Designing a small protein to bind a DUF402 domain

A protein surface built largely from beta strands poses an awkward chemical problem. At this site on a DUF402 domain-containing protein from Gammaproteobacteria, aromatic and aliphatic side chains lie among arginines and serines. A binder has to cover the greasy groups without stranding the polar ones away from water.

The target sequence is METPSGPEIRANGELAWTQWQFIRMYFSASHHVNLLEVSDRQGKPVEVYANVASPTWSGRGMLRYTDYELDVLDVFAEADRPSVIHVDEFEDAIRDYGYSDELVTTCNAASRAVMAFVSG

The starting binder, a 91-residue miniprotein, is SLKLILINAFKNKKTNKIILIAYDLDDEEFDEEDEEQIEKSFEEAKKILKKLYGDDVEIEYIIPNSLEEVEKYEDDEDYEIPFTILPIKFN

Predicted complex (target, then binder):
């Protein structure tokens, strides 16, 4: 069985890159998420992609965080938005890396918070 | 080549004030195209920050003349950096 939350639910990466002008990445020192706002050639935001991740540590010229394999995708042109994606990858990561129950709870809470944020 | 422009959001710990400061990690000067991207990034960041901290948050934009001007806020105990923004332009 393919991973139902796999990257294929939005497999426009190659073609999308040719139509995008830039991405703005937002890193937080306290929230378990970082955001990518994607804009088209006219500078209009067309997509938000959120990685559930550790808060970002920053030091002279470096940004460091751990990606927990859970994401939220909001493609503005689509009807089914926003959505939590890569849930199967997250479940595999829990198993493979031994995420604590506390971390799993934190990640799920972060995804719900992002869902509410991008919807509002 | 890709120029790395960093925008730090310096939030005052005591008031609802944020200062967005754009600088180049290699201390290179910004050309006109860079300044346009920075201004767009300031405006988009403002929208996000108002959603996070309320419409009454006071936001100021700074493109400093030198890293010394940035260090003023980095060394100020009344400010923290809750967000960093990294604009990336494609072809």
């Amino acid at each position: 069985m393919e991973t139902p939350s796999g990257p294929e639910i939005r497999a426009n990466g190659e073609l999308a890159w040719t139509q995008w002008q830039f991405i703005r990445m937002y890193f937080s020192a306290s929230h378990h998420v970082n955001l990518l706002e994607v804009s088209d050639r006219q500078g209009k935001p067309v997509e938000v992609y959120a990685n559930v991740a550790s808060p970002t540590w920053s030091g002279r010229g470096m940004l460091r965080y751990t990606d927990y394999e859970l994401d939220v995708l909001d493609v503005f042109a689509e009807a089914d938005r926003p959505s939590v994606i890569h849930v199967d990858e997250f479940e595999d990561a829990i198993r493979d890396y031994g995420y604590s129950d506390e971390l799993v709870t934190t990640c799920n809470a972060a995804s719900r918070a992002v869902m509410a944020f991008v919807s509002g | 080549s890709l120029k790395l422009i960093l925008i730090n959001a310096f939030k005052n710990k005591k008031t609802n004030k944020i200062i967005l400061i754009a600088y180049d990690l290699d201390d290179e000067e910004f050309d006109e195209e860079d300044e346009e991207q920075i201004e767009k990034s300031f405006e988009e960041a403002k929208k996000i920050l108002k959603k996070l901290y309320g419409d009454d948050v006071e936001i100021e934009y700074i493109i400093p003349n030198s890293l010394e001007e940035v260090e003023k806020y980095e060394d100020d105990e009344d400010y923290e950096i809750p967000f960093t923004i990294l604009p990336i332009k494609f072809n």

Every structure here, and every gain, loss or tie, comes from computation rather than measurement. A script picks the swaps, and each variant is made from the best design so far, which I call the working design. At the outset, the model cannot place the binder on the target with any confidence.

Under F83Y, in the binder's fourth strand, the predicted interface becomes neither stronger nor weaker. The swap adds a hydroxyl to the ring, but the placement remains uncertain, and phenylalanine stays.

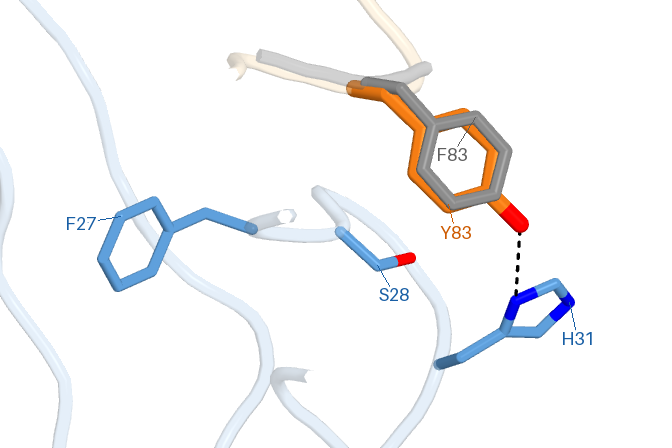
F83Y near target F27, S28 and H31, with the old side chain in gray, the new one in orange and target residues in blue. In every panel, a dashed line is a polar contact in that particular model; the text goes by what most predictions agree on, which may be fewer bonds.

With L52F, in the binder's first helix, predicted binding goes down. The aromatic ring is bulkier than leucine, but neither version docks reliably, so contacts cannot explain the loss. Leucine stays.

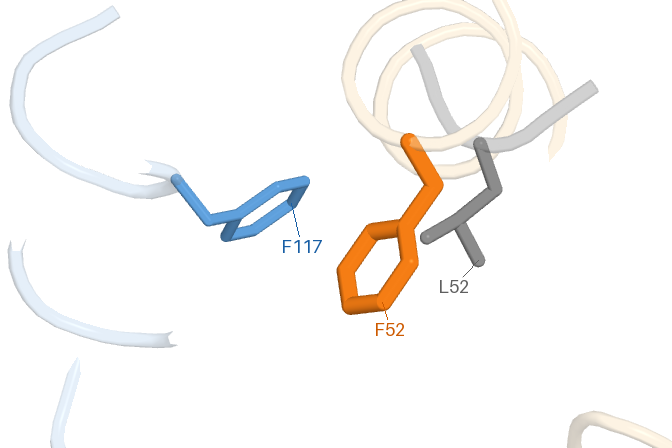
L52F, drawn with target F117.

The next variant combines S41Y in the first helix with F83H, and is predicted to bind more weakly than the working design. One position grows and the other turns more polar. With the docking unresolved, neither can be singled out, and both are dropped.

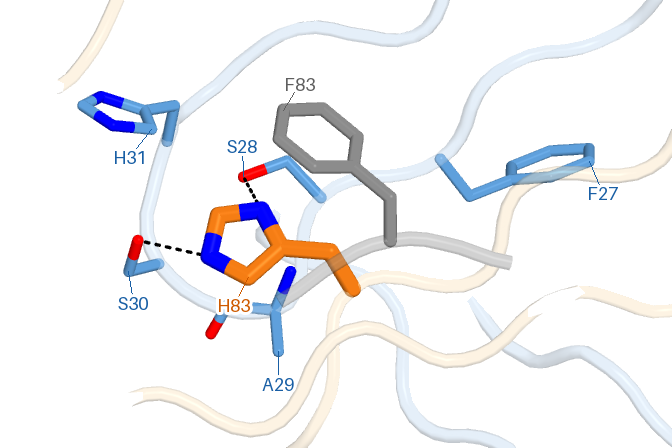
F83H beside target F27, S28, A29, S30 and H31.

As a result of S41A, predicted affinity decreases. Alanine removes only the serine hydroxyl, which hints that this group is useful, though there is no trustworthy complex to show how. Serine stays.

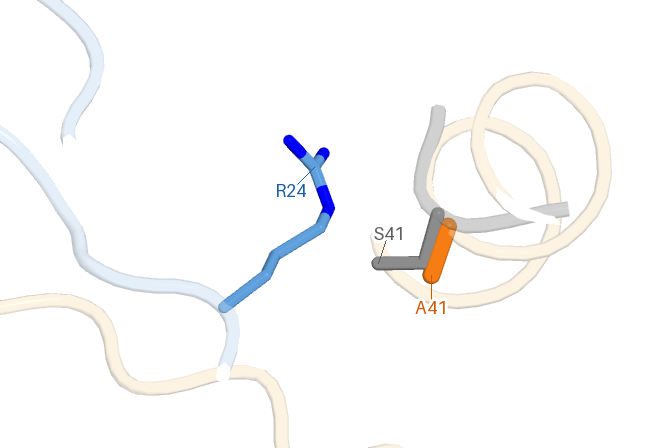
S41A, drawn with target R24.

Under I88E, in the fourth strand, the modelled interface becomes weaker. A charge replaces a greasy side chain well suited to strands, but again no reliable contacts account for the result. The swap is dropped.

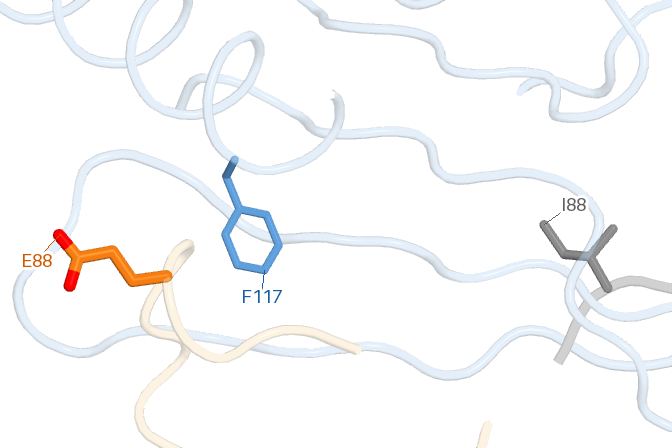
I88E with target F117, the old binder laid onto the new pose.

With L6M in the first strand and Q37I in the first helix, predicted binding goes up. The binder now has a defined place on the target, with M6 lying against target G61 and I37 against target F22. Flexible methionine plausibly fits the room left by glycine, while isoleucine offers an aromatic ring a greasier partner than glutamine does. The two cannot be credited separately, and both enter the working design.

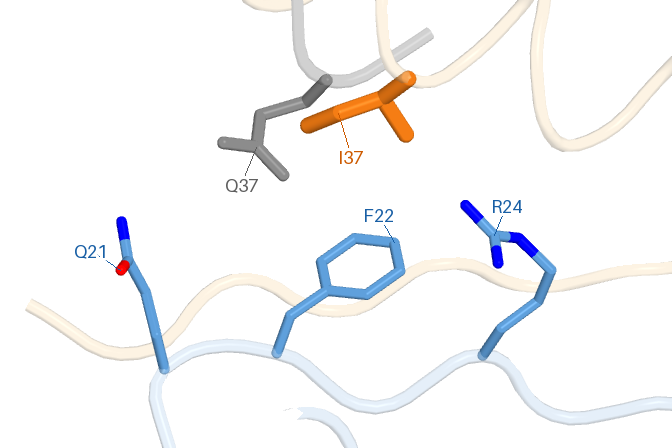
Q37I beside target Q21, F22 and R24.

The variant with L86K, in the fourth strand, is predicted to bind far more weakly than the working design. Binder L86 rests against target M25 and shares a backbone hydrogen bond with it, as paired strands do. With lysine, the model no longer settles on a complex. Burying a charge against methionine is the likely problem, and leucine stays.

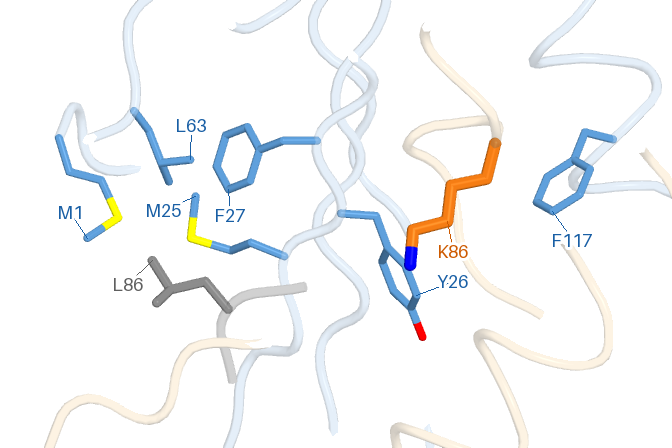
L86K with target M1, M25, Y26, F27, L63 and F117, the variant laid onto the earlier design's pose.

As a result of S41D, predicted affinity decreases. Binder S41 hydrogen-bonds to target R24, whereas aspartate presses against that arginine and forms a salt bridge. That sounds attractive, but binder E44 also loses its contact with target Y26. Since alanine fares worse too, as does the variant containing tyrosine, the position seems to prefer a small, neutral hydrogen bonder. Serine stays.

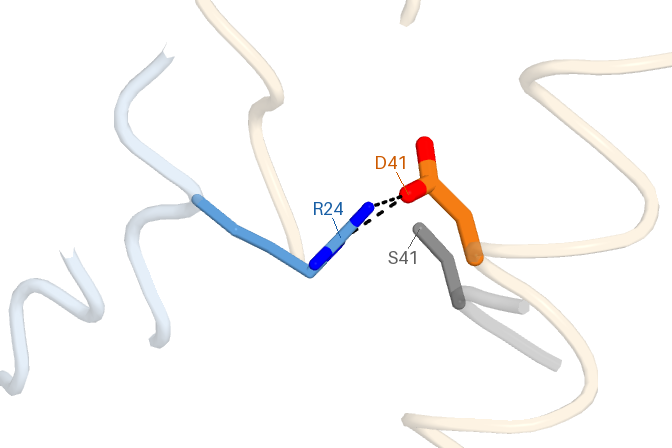
S41D beside target R24.

Under L52A together with I81M, in the loop before the fourth strand, the predicted interface becomes much weaker. Binder L52 only grazes target H31, while I81 sits against target S58; after the swaps, the docking is uncertain. Shrinking the leucine might loosen the binder's own fold, or methionine might fit less snugly than isoleucine. The pair leaves this open and is discarded.

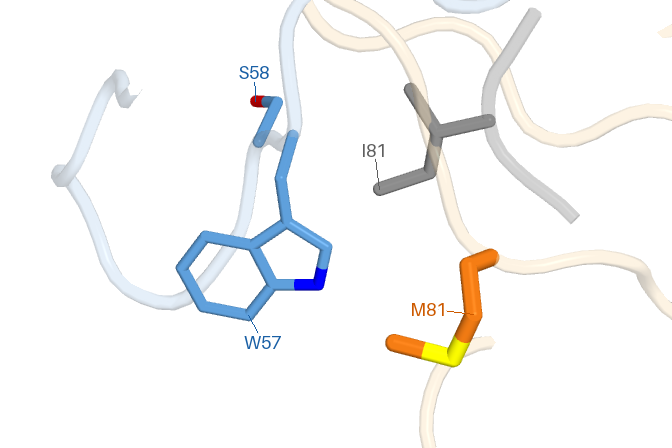
I81M with target W57 and S58, the variant laid onto the earlier design's pose.

With L2I in the first strand and K89I in the fourth, predicted binding goes up. Binder position 2 has no lasting target contact either way, and position 89 only brushes target Q21 and F22 before and after. Elsewhere, binder N8 gains a hydrogen bond to target S58. Isoleucine favors strands and may steady the binder, but the local contacts do not explain the gain. Both swaps are carried forward.

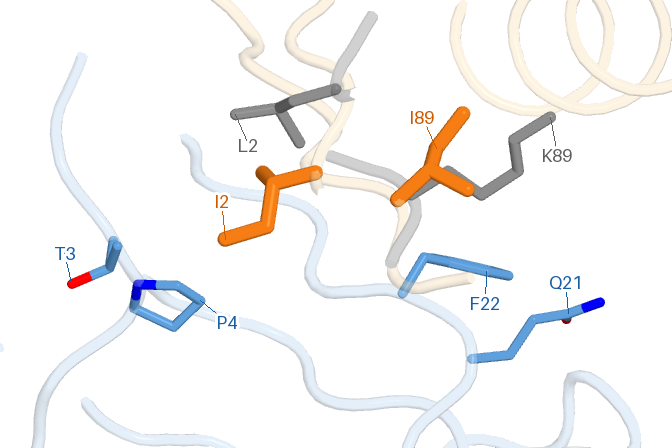
K89I and L2I with target T3, P4, Q21 and F22.

The variant with P87L, in the fourth strand, is predicted to bind far more strongly than the working design. Proline makes only glancing contact with target I23 and R24. Leucine settles against R24, whose side chain has a greasy stem, and neighboring binder L86 now reaches target L63. Proline also lacks a backbone NH and distorts strands, so removing it probably helps this stretch lie along the target. P87L joins the working design.

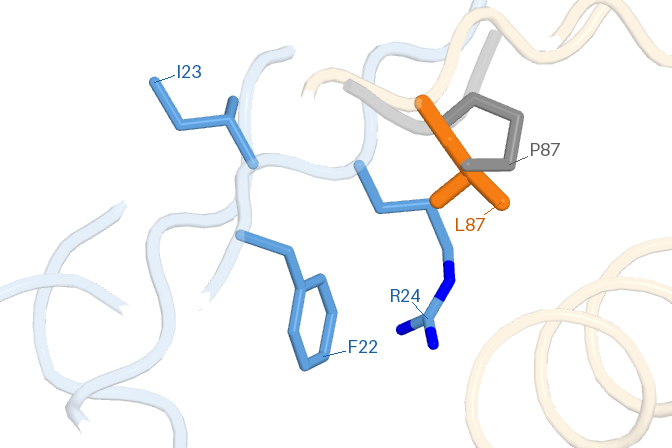
P87L beside target F22, I23 and R24.

As a result of I88V, predicted affinity roughly holds. Valine keeps the binder's backbone hydrogen bond to target I23 and its contact with target M25, giving up only the contact with target P4. Together with the earlier glutamate result, this suggests that greasy character matters more than exact size. The working design keeps isoleucine.

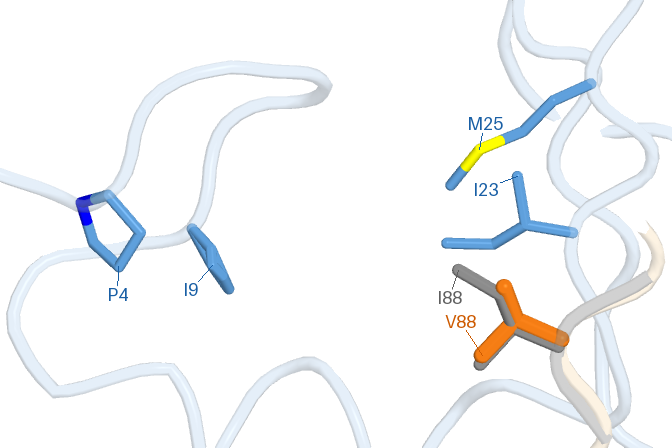
I88V with target P4, I9, I23 and M25.

Under I2M, the modelled interface is essentially unchanged in strength. Neither side chain touches the target consistently, which probably explains the indifference. Isoleucine stays.

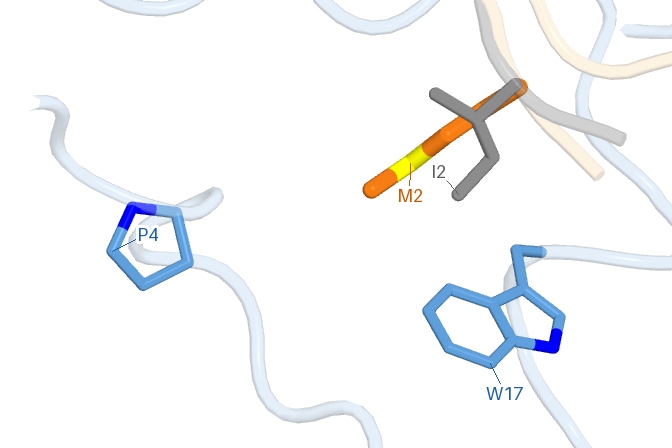
I2M, drawn with target P4 and W17.

With I81E and I89W, predicted binding goes down. Glutamate trades packing against target S58 for a hydrogen bond, while tryptophan leans fully on target Q21 and F22, and binder L87 also reaches F22. However, binder E74 stops packing against target R60, and binder F83 against target Y26. The gains at one end of the strand may come at the expense of fit elsewhere. Neither swap is tested alone, and neither is kept.

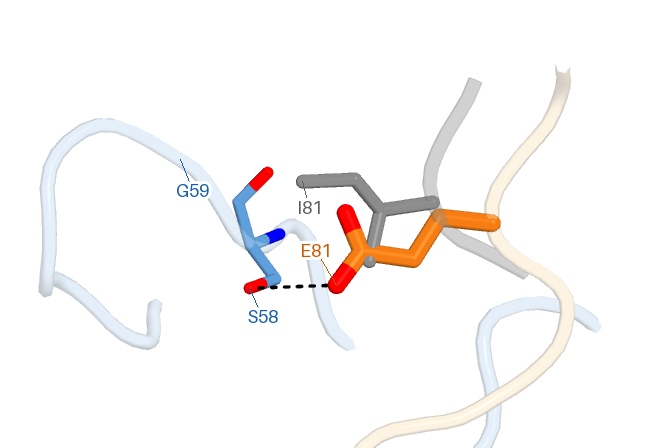
I81E beside target S58 and G59.

The variant with L25Y, in a binder loop, and F83N is predicted to bind far more weakly than the working design. Tyrosine stays against target G61 and hydrogen-bonds to its backbone, but loses leucine's contact with target M1. Asparagine gives up the ring's contact with target Y26 for hydrogen bonds to target S28 and the backbone of target A29. Binder I81 shifts from target S58 to A29, binder N8 loses its bond to S58, and binder M6 leaves G61. The new polar contacts apparently cannot repay these losses, though the blame cannot be divided. Both swaps are dropped.

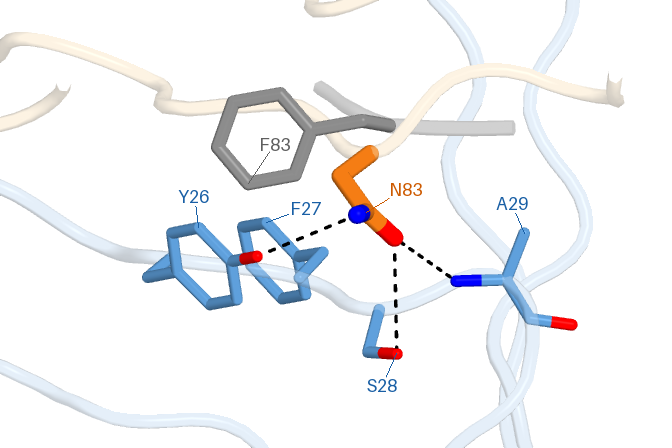
F83N beside target Y26, F27, S28 and A29.

As a result of K40R, in the first helix, predicted affinity stays about level. Lysine just skims target R24. Arginine contacts target F22 and hydrogen-bonds to the backbone of target G43, but also brings its positive charge close to R24. These effects may cancel, and lysine stays.

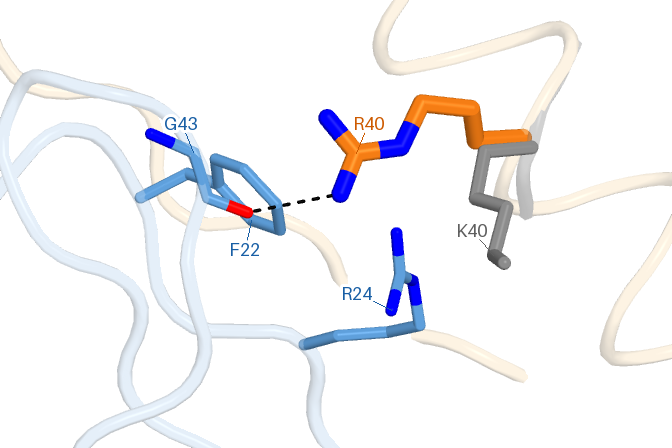
K40R with target F22, R24 and G43.

The best design overall carries L2I, L6M, Q37I, P87L and K89I. It docks confidently in the model and is predicted to bind far better than the start.

Its sequence is SIKLIMINAFKNKKTNKIILIAYDLDDEEFDEEDEEIIEKSFEEAKKILKKLYGDDVEIEYIIPNSLEEVEKYEDDEDYEIPFTILLIIFN

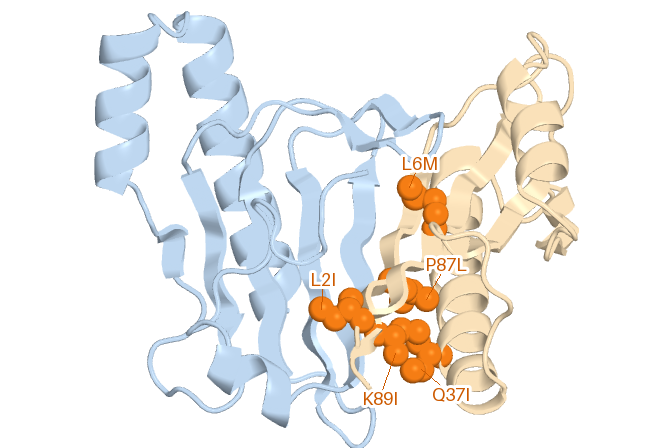
The whole final complex, with the target in pale blue, the binder in pale orange and side chains that differ from the start as orange spheres.

What the predictions favor, above all, is a regular binder strand paired with the target's own. The backbones of binder P82, T84, L86, I88 and F90 hydrogen-bond to target A29, F27, M25, I23 and Q21, respectively. The favored side chains along it are mostly greasy: leucine at 86 against target M25 and L63, leucine at 87 against target R24, and isoleucine or valine at 88. An aromatic ring at 83 meets target Y26, and binder F90, never varied, nestles against target W17 and W20 through I23.

Around that strand, the modelled interface uses nonpolar binder side chains at 6 and 25 against target G61, at 37 against target F22, at 48 against target Y26 and at 81 against target S58. Binder S41 suits target R24, binder N8 and T84 hydrogen-bond to target S58, and binder E74 and D75, also untested, form salt bridges with target R60. The predictions argue against proline at binder position 87, charge at 86 or 88, and adding hydrogen bonds or salt bridges at the cost of existing packing.